# Replacements in a minibinder against an AB hydrolase-1 domain-containing protein

The target is an AB hydrolase-1 domain-containing protein.

Target sequence: MSSGPAGHVARSTVRPYSETGTHAPLRTFLPTADGIAVDSVYEPGAAVYDASAPSTRHPVFVVAHGFTGDVDRPHVRRVASALAEHGAVVTFSFRGHGRSGGHSTVGDREVLDLAAVVEWARSLGHARVVTVGFSMGGSVVLRHAALYEGTVDAVVSVSAPARWYYRGTAPMRRLHWMVTRPEGRLVGRYGFRTRIHHREWDPVPLSPVEAVPRIAPTPLLIVHGDQDGYFPLDHPRMLAGAAAGHGELWVEHGMGHAEHAADDGLLARIGDWAVARAG

Starting binder sequence: MSEPEKMAEEMVKIHENELGEGSEPEFTFEELDKMSKEERKEVLKLFFKKILDDEEEYKEFLKDLDKID

A model of the two together, with the target as the first chain:
């Protein structure tokens, strides 16, 4: 309790928290630089707000979901709950996903969504921000760190492709079909609550493997399952190679793809890594 | 079972898998590119009839489908 020792006595009267209070989850639509509304959720962890040691040792995690995900997906909620043991957590839906505005550009303009969310996380009083991205979100956190230098304190990329236009697996050929065909975009919209931009990239955005060399000195962790049915192990190896000794690579035995493959044990290890490495 | 019905069933399996519920299917949607436009539209109608619970949303889907060509 915040009581001054020199005769000031703080009363223990409990005030109800408003939905905008720092001890309750916040949910709001954040504007991006290009005018997209991003559905965003903040969940403070109890340890983050210890009055004797506020936030100096515990980061805020900004979680970036994969393609067809959204802030309300059960596995996104599970990732948030697991990381909440290590700090505050922000989750959000990328453009074109869930209740967020606009249309997905499959990892291109999504960096603007992440930038707005990172700025929001800092504005809530957190000195250390760690991005954790899955699949498409994994490529976006890498690209964001390269394009917005000095705005995050550590980066974790999970199950990300190293390069664009990879079609070597059935899931990636399905994604390619969904993105490039008008019928596929209807499958995205009505089947997965994902609205997909109808135009090809122009210009082709900075790729994950191109982004990685620009991330140093920001700590970087690359996580990938050896059972990932989307991206074989050459992808994380390309990313680690591009880091040129700067980043860490974790190849997880028996792990599949993205959010629902990242079990609570792995998420705890990611949290520990982040606490030790973020600034 | 008709060819469109078979394709719609494969799409249901993919939908369940993308939500984390099923095994990894081999179907890549590219088989739809080999069908006539009419057959592809039939597949999509059968698929969404099965997965959409909201009749107004299904009607919106049908309107959007009719705009494709």
């Amino acid at each position: 309790m915040s009581s001054g020792p020199a005769g000031h006595v703080a009363r223990s009267t409990v005030r109800p928290y408003s939905e905008t209070g720092t001890h309750a989850p916040l949910r709001t639509f954040l504007p991006t630089a290009d005018g997209i509304a991003v559905d965003s959720v903040y969940e403070p962890g109890a340890a983050v707000y210890d009055a004797s040691a506020p936030s100096t040792r515990h980061p805020v995690f900004v979680v970036a979901h994969g393609f067809t995900g959204d802030v309300d997906r059960p596995h996104v909620r599970r990732v948030a709950s697991a990381l909440a043991e290590h700090g505050a957590v922000v989750t959000f839906s990328f453009r074109g996903h869930g209740r967020s505005g606009g249309h997905s550009t499959v990892g291109d303009r999504e960096v603007l969504d992440l930038a707005a969310v990172v700025e929001w996380a800092r504005s809530l009083g957190h000195a250390r921000v760690v991005t954790v991205g899955f699949s498409m979100g994994g490529s976006v956190v890498l690209r964001h760190a390269a394009l917005y230098e000095g705005t995050v304190d550590a980066v974790v990329s999970v199950s990300a492709p190293a390069r664009w236009y990879y079609r070597g697996t059935a899931p990636m050929r399905r994604l390619h079909w969904m993105v490039t065909r008008p019928e596929g975009r209807l499958v995205g919209r009505y089947g997965f609550r994902t609205r997909i931009h109808h135009r090809e990239w122009d210009p082709v955005p900075l790729s994950p493997v191109e982004a990685v060399p620009r991330i140093a000195p920001t700590p970087l962790l690359i996580v990938h399952g050896d059972q990932d049915g989307y991206f074989p192990l050459d992808h994380p190896r390309m990313l680690a190679g591009a880091a040129a000794g700067h980043g860490e690579l974790w190849v997880e035995h028996g792990m599949g793809h993205a959010e629902h493959a990242a079990d609570d044990g792995l998420l705890a290890r990611i949290g520990d890594w982040a606490v030790a490495r973020a600034g | 079972m008709s060819e469109p019905e078979k394709m719609a069933e494969e799409m249901v399996k993919i939908h369940e898998n993308e939500l984390g519920e099923g095994s990894e299917p081999e179907f890549t949607f590219e088989e739809l590119d080999k069908m006539s436009k009419e057959e592809r539209k039939e597949v999509l109608k059968l698929f969404f009839k099965k997965i959409l619970d909201d009749e107004e949303e299904y009607k919106e889907f049908l309107k959007d489908l009719d705009k494709i060509d």

All structures and outcomes here are computed predictions, not laboratory measurements.

Candidate 1. Phe47Leu on the binder lowers predicted binding relative to the parent sequence, which for now is the starting design. Phe47, in the third helix, only grazes the target's Val187, and the smaller leucine makes no lasting contact. Farther away, the backbone of binder residues Pro25 and Phe27 loses its hydrogen bonds to the target's Arg174. The ring may therefore support the binder's shape more than it contributes directly to the interface.

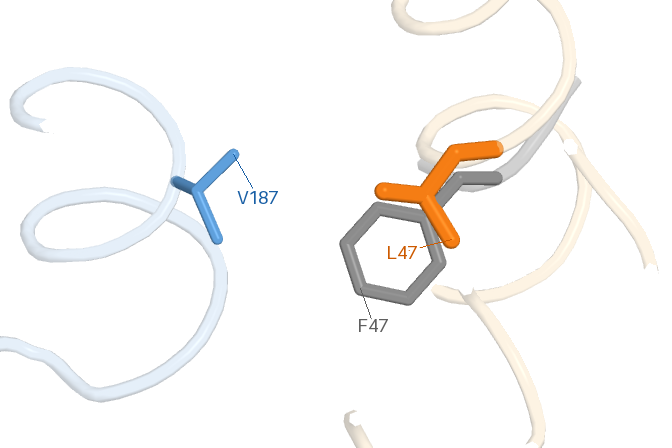
Phe47Leu beside the target's Val187, with the old side chain gray, the new one orange and target residues blue. Here and below, any dashes link polar atoms that lie close in one sampled model; the text goes by what most predictions agree on, which may be fewer bonds.

Candidate 2. The Glu18Asp + Glu30Asp + Arg40Met + Glu60Asp variant is predicted to bind less tightly than the parent sequence. The shortened acids largely keep their partners, and Asp18 and Asp30 add salt bridges to the target's Arg174 and Arg173, respectively. Met40 rests against the target's Trp177 and Glu183 but cannot reproduce arginine's salt bridge to Glu183. The loop's backbone bonds to Arg174 also disappear. Losing the charge at position 40 is a plausible cost, but no replacement is isolated here.

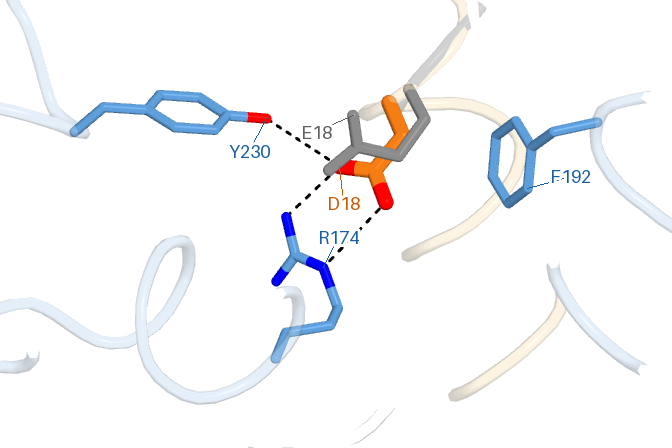
Glu18Asp with the target's Arg174, Phe192 and Tyr230.

Candidate 3. With Phe27Leu in place, the binder roughly matches the parent sequence in predicted binding. This loop residue hydrogen-bonds to the target's Arg174 through its backbone, which leucine does too, so the ring appears dispensable. New contacts from binder Leu19 and Gly20 to the target's Phe192 and His260 bring no clear gain, and the parent sequence stays.

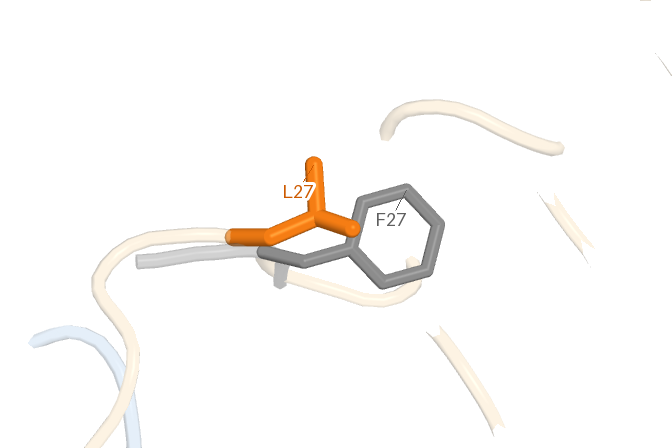
Phe27Leu, with no target residue close enough to draw.

Candidate 4. For predicted binding, Ile14Glu + Arg40Ala + Phe48Gly + Asp64Glu is very harmful. Glu14 gains a salt bridge to the target's Arg174, but Ala40 gives up the one to Glu183. Gly48 has no side chain to cover the target's Val187, Tyr190 and Gly191, and glycine also tends to destabilize helices. Glu64 still touches the target's Leu186 but loses Arg189 and Tyr190, which binder Glu60 engages instead. Any of these losses could contribute to the large drop.

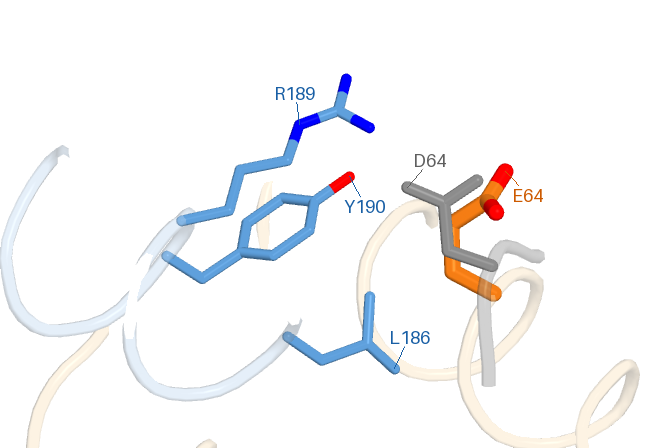
Asp64Glu with the target's Leu186, Arg189 and Tyr190.

Candidate 5. The Thr28Asp variant's predicted affinity sinks below that of the parent sequence. Thr28, in the loop before the second helix, lies against the target's Ala170 and Arg173. Aspartate holds neither, despite the arginine's opposite charge. The binder shifts on the target, and its first-helix residues Ile14 and His15 lose contacts with Arg174, Gly191 and Phe192. That displacement may cost more than the local change.

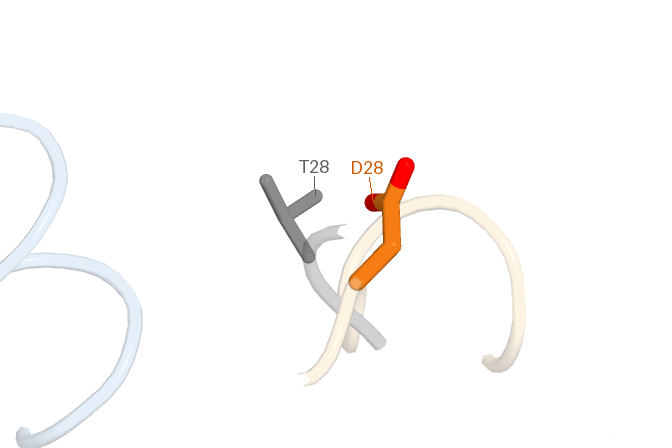
Thr28Asp, with the old binder laid onto the new pose and no target residue close enough to draw.

Candidate 6. Leu44Val on the binder brings predicted binding down. Leu44 reaches from the third helix to the target's Glu183, whereas the shorter valine only brushes it. Binder Glu18 also loses its hydrogen bond to the target's Tyr230, and new contacts elsewhere do not compensate. Leucine's longer reach and greater preference for helices probably both help.

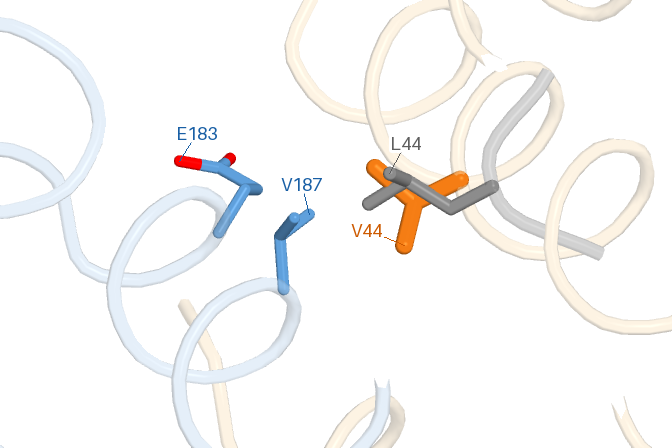
Leu44Val with the target's Glu183 and Val187.

Candidate 7. The complex between the target and the Phe29Leu variant is predicted to be weaker than the parent complex. Phe29, in the second helix, sits against the target's Arg174, Trp177 and Met178. Leucine keeps Arg174 and Trp177 and picks up Arg173, but no longer reaches Met178. The preceding binder loop also loses its salt bridge and backbone bonds to Arg174. A broad aromatic ring seems to fill this site better.

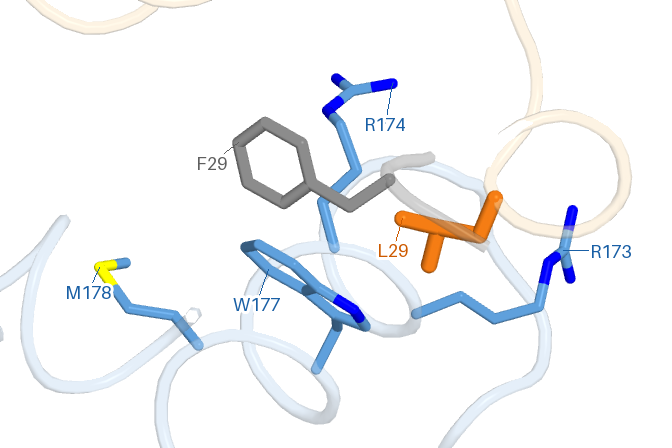
Phe29Leu with the target's Arg173, Arg174, Trp177 and Met178.

Candidate 8. With Gly20Ala + Arg40Asn + Asp64Asn + Ile68Leu in place, the binder is predicted to underperform the parent sequence. Ala20 loses a faint contact with the target's His260, while Leu68 preserves isoleucine's packing against Pro182, Glu183 and Leu186. The neutral asparagines at 40 and 64 forfeit salt bridges to the target's Glu183 and Arg189, although Asn64 still hydrogen-bonds to Tyr190. The lost charges are likely suspects, but their effects cannot be separated from the rest.

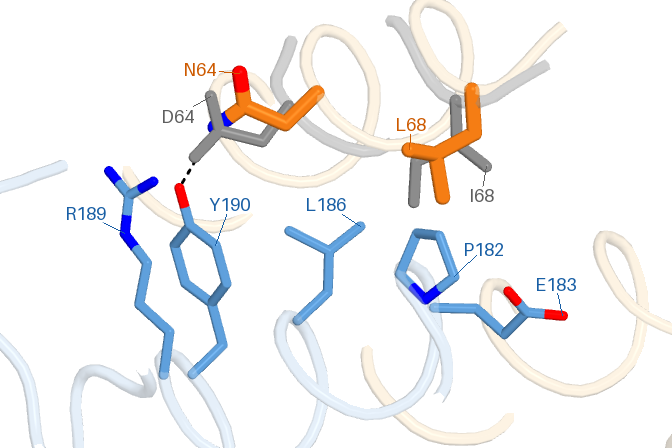
Ile68Leu and Asp64Asn with the target's Pro182, Glu183, Leu186, Arg189 and Tyr190.

Candidate 9. Glu24Met is harmful to predicted binding. The loop glutamate forms a salt bridge with the target's Arg174, whereas the uncharged methionine settles against Val187. Binder Ile14 and His15 lose the same contacts as in candidate 5. The acid may help hold the loop and first helix in position, a job that a new hydrophobic contact does not do.

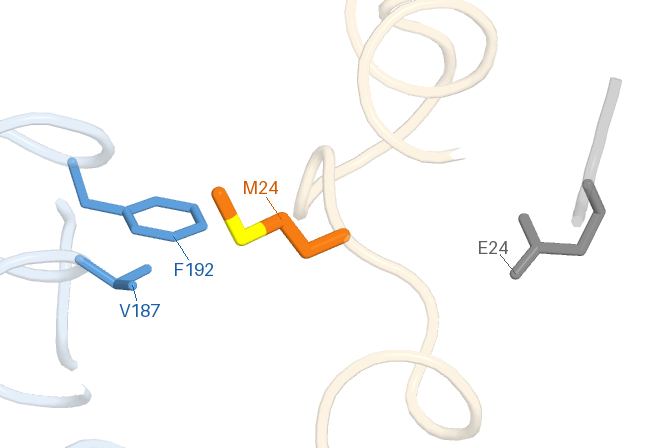
Glu24Met with the target's Val187 and Phe192, the old binder laid onto the new pose.

Candidate 10. The Pro4Val variant's predicted affinity rises above that of the parent sequence. Neither residue, near the start of the first helix, has a lasting contact with the target. Elsewhere, the backbone of binder Phe29 gains a hydrogen bond to the target's Trp177. The benefit is presumably indirect, and the contacts do not show how it arises. This variant becomes the parent sequence.

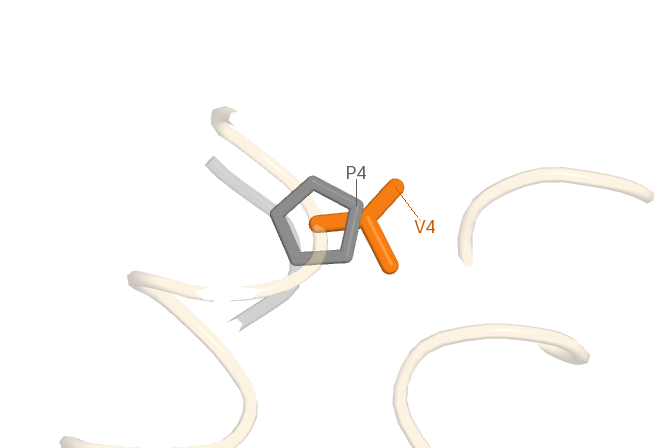
Pro4Val, with no target residue close enough to draw.

Candidate 11. Glu26Ile on the binder reduces predicted binding relative to the new parent sequence. Both side chains merely skim the target's Ala170 from the loop, so the contacts do not explain the decline. An exposed position like this may simply suit a polar residue better.

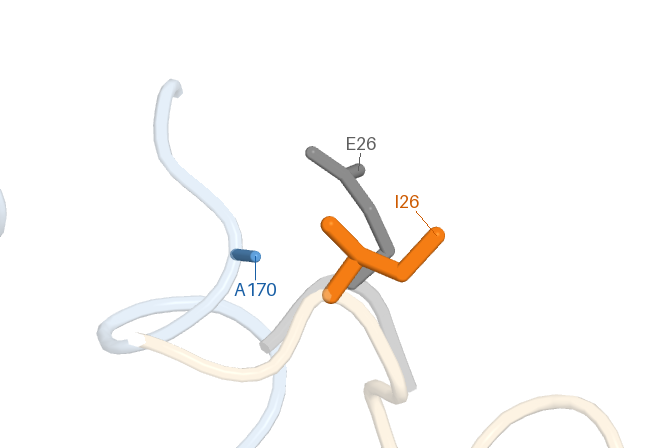
Glu26Ile beside the target's Ala170.

Candidate 12. The Asp64Tyr variant is predicted to bind less tightly than the parent sequence. In the fourth helix, Asp64 pairs with the target's Arg189 and hydrogen-bonds to Tyr190. Tyrosine lies against Leu186 and Tyr190 but makes neither polar bond. Binder Glu60 takes over those partners, as it does in candidates 4 and 8, again without rescuing the design. This replacement is made alone, so it is the clearest evidence that a short acid suits position 64.

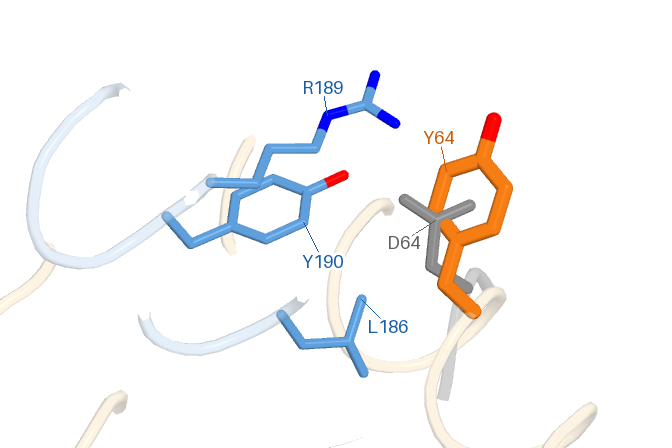
Asp64Tyr with the target's Leu186, Arg189 and Tyr190.

Candidate 13. With Glu30Pro in place, the binder falls behind the parent sequence in predicted binding. Proline touches the target's Arg173 and Trp177 but lacks glutamate's salt bridge to Arg173. The neighbouring Phe29 also loses its backbone bond to the target's Trp177. The missing charge may matter, as may proline's constraint on the backbone early in the second helix.

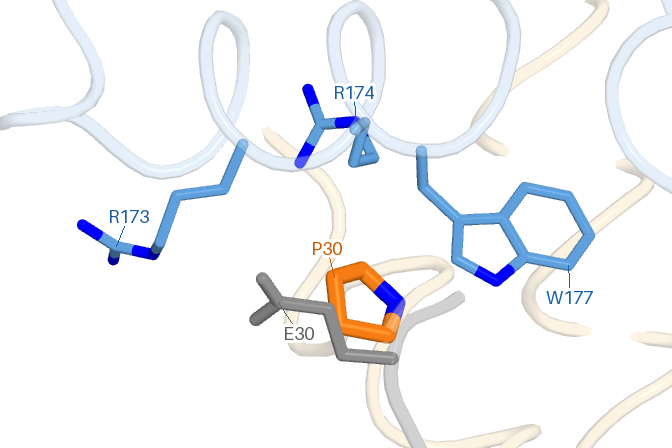
Glu30Pro with the target's Arg173, Arg174 and Trp177.

Candidate 14. For predicted binding, Phe27Asp is essentially inconsequential. Aspartate trades the backbone bond to the target's Arg174 for a salt bridge to Arg173. Binder Thr28 lets go of Ala170 and Arg173, while Glu18 gains a backbone bond to the target's Tyr230. Together with candidate 3, this suggests that position 27 tolerates very different side chains and that these loop contacts are exchangeable. The parent sequence is unchanged.

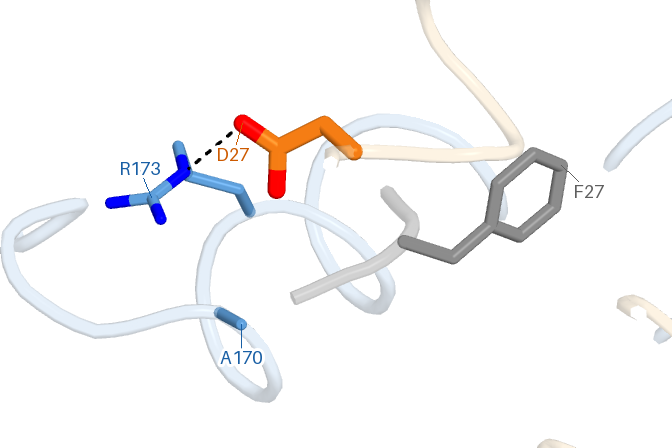
Phe27Asp with the target's Ala170 and Arg173, the old binder laid onto the new pose.

Candidate 15. Phe29Leu, now made alongside the inherited Val4, gives a predicted affinity below that of the parent sequence. Leucine again misses the target's Met178, and the backbone bond to Trp177 goes too, along with contacts from binder Phe27 and Thr28. The same result in both backgrounds strengthens the case for the aromatic ring.

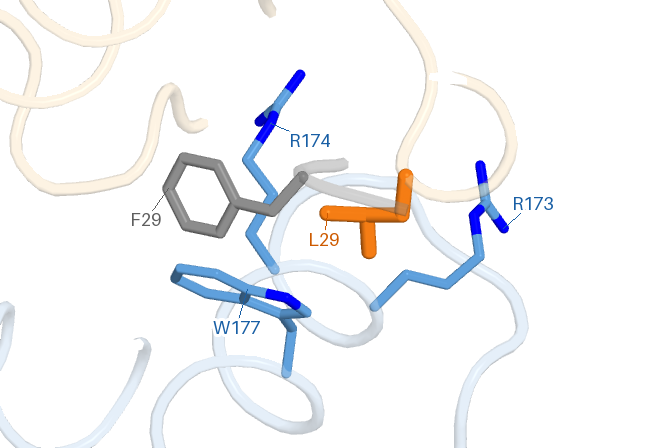
Phe29Leu with the target's Arg173, Arg174 and Trp177, the old binder laid onto the new pose.

Candidate 16. Pro25Glu on the binder raises predicted binding. Proline's backbone bond to the target's Arg174 disappears and glutamate forms no stable contact in its place, so the contacts do not account for the gain. A more flexible loop, or more negative charge near the target's Arg173 and Arg174, could be responsible. Glu25 joins Val4 in the parent sequence.

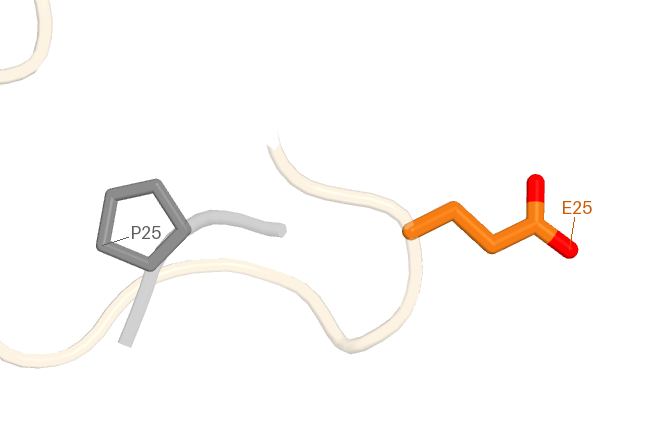
Pro25Glu, with the old binder laid onto the new pose and no target residue close enough to draw.

Candidate 17. The Glu10Phe + Ser23Val + Glu31Asp + Phe48Leu variant is predicted to bind more tightly than the parent sequence. Phe10 and Val23 lightly touch the target's Arg174, and Asp31 stays clear of the interface. Leu48 keeps the target's Tyr190 but gives up Val187 and Gly191, so a ring is not essential there in this combination. Meanwhile, binder Leu19 leaves the target's Met178 and nestles against Pro171, Leu175 and Tyr230. This hydrophobic packing may explain the gain, though no single replacement can take the credit. All four are kept.

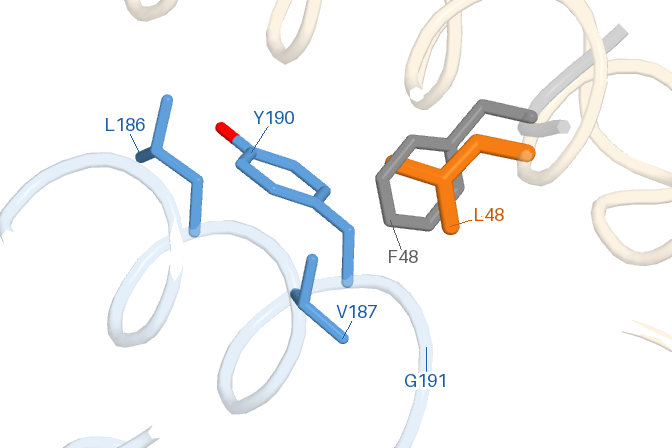
Phe48Leu with the target's Leu186, Val187, Tyr190 and Gly191.

Candidate 17 is the best design overall, carrying Pro4Val + Glu10Phe + Ser23Val + Pro25Glu + Glu31Asp + Phe48Leu. It is predicted to bind far better than the starting design, and its interface is modelled with confidence.

Final binder sequence: MSEVEKMAEFMVKIHENELGEGVEEEFTFEDLDKMSKEERKEVLKLFLKKILDDEEEYKEFLKDLDKID

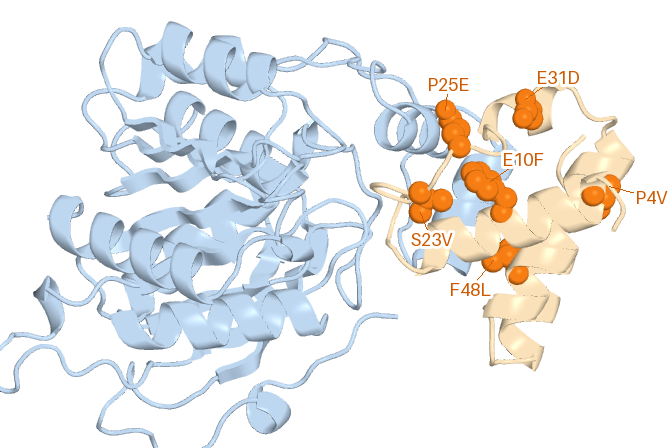
The whole final complex, with the target pale blue, the binder pale orange and the side chains that differ from the start as orange spheres.

The predictions favor a binder that covers the target's helical surface with hydrophobic side chains and meets its charges with opposite ones. The best-supported choices are an aromatic ring at binder position 29 against the target's Arg174 and Trp177, leucine at 44 against Glu183 and Val187, and aspartate at 64 for Arg189 and Tyr190. In the final model, binder Leu48, Phe61, Leu65 and Ile68 extend the cover over the target's Leu186 and Tyr190, while Leu19 and His15 engage Phe192. Arg40 facing the target's Glu183 also looks worth keeping, although it is only ever replaced together with other residues.

Near the target's Arg173 and Arg174, the predictions favor acids at binder positions 24, 25 and 30, with Glu25 bridging to both arginines in the final model. Acid is not welcome everywhere, since position 28 fares better as threonine, while position 27 is permissive. The changes to avoid are shrinking Phe29, Leu44 or Phe47, exchanging Glu24, Glu26 or Asp64 for bulky uncharged residues, and placing proline at 30.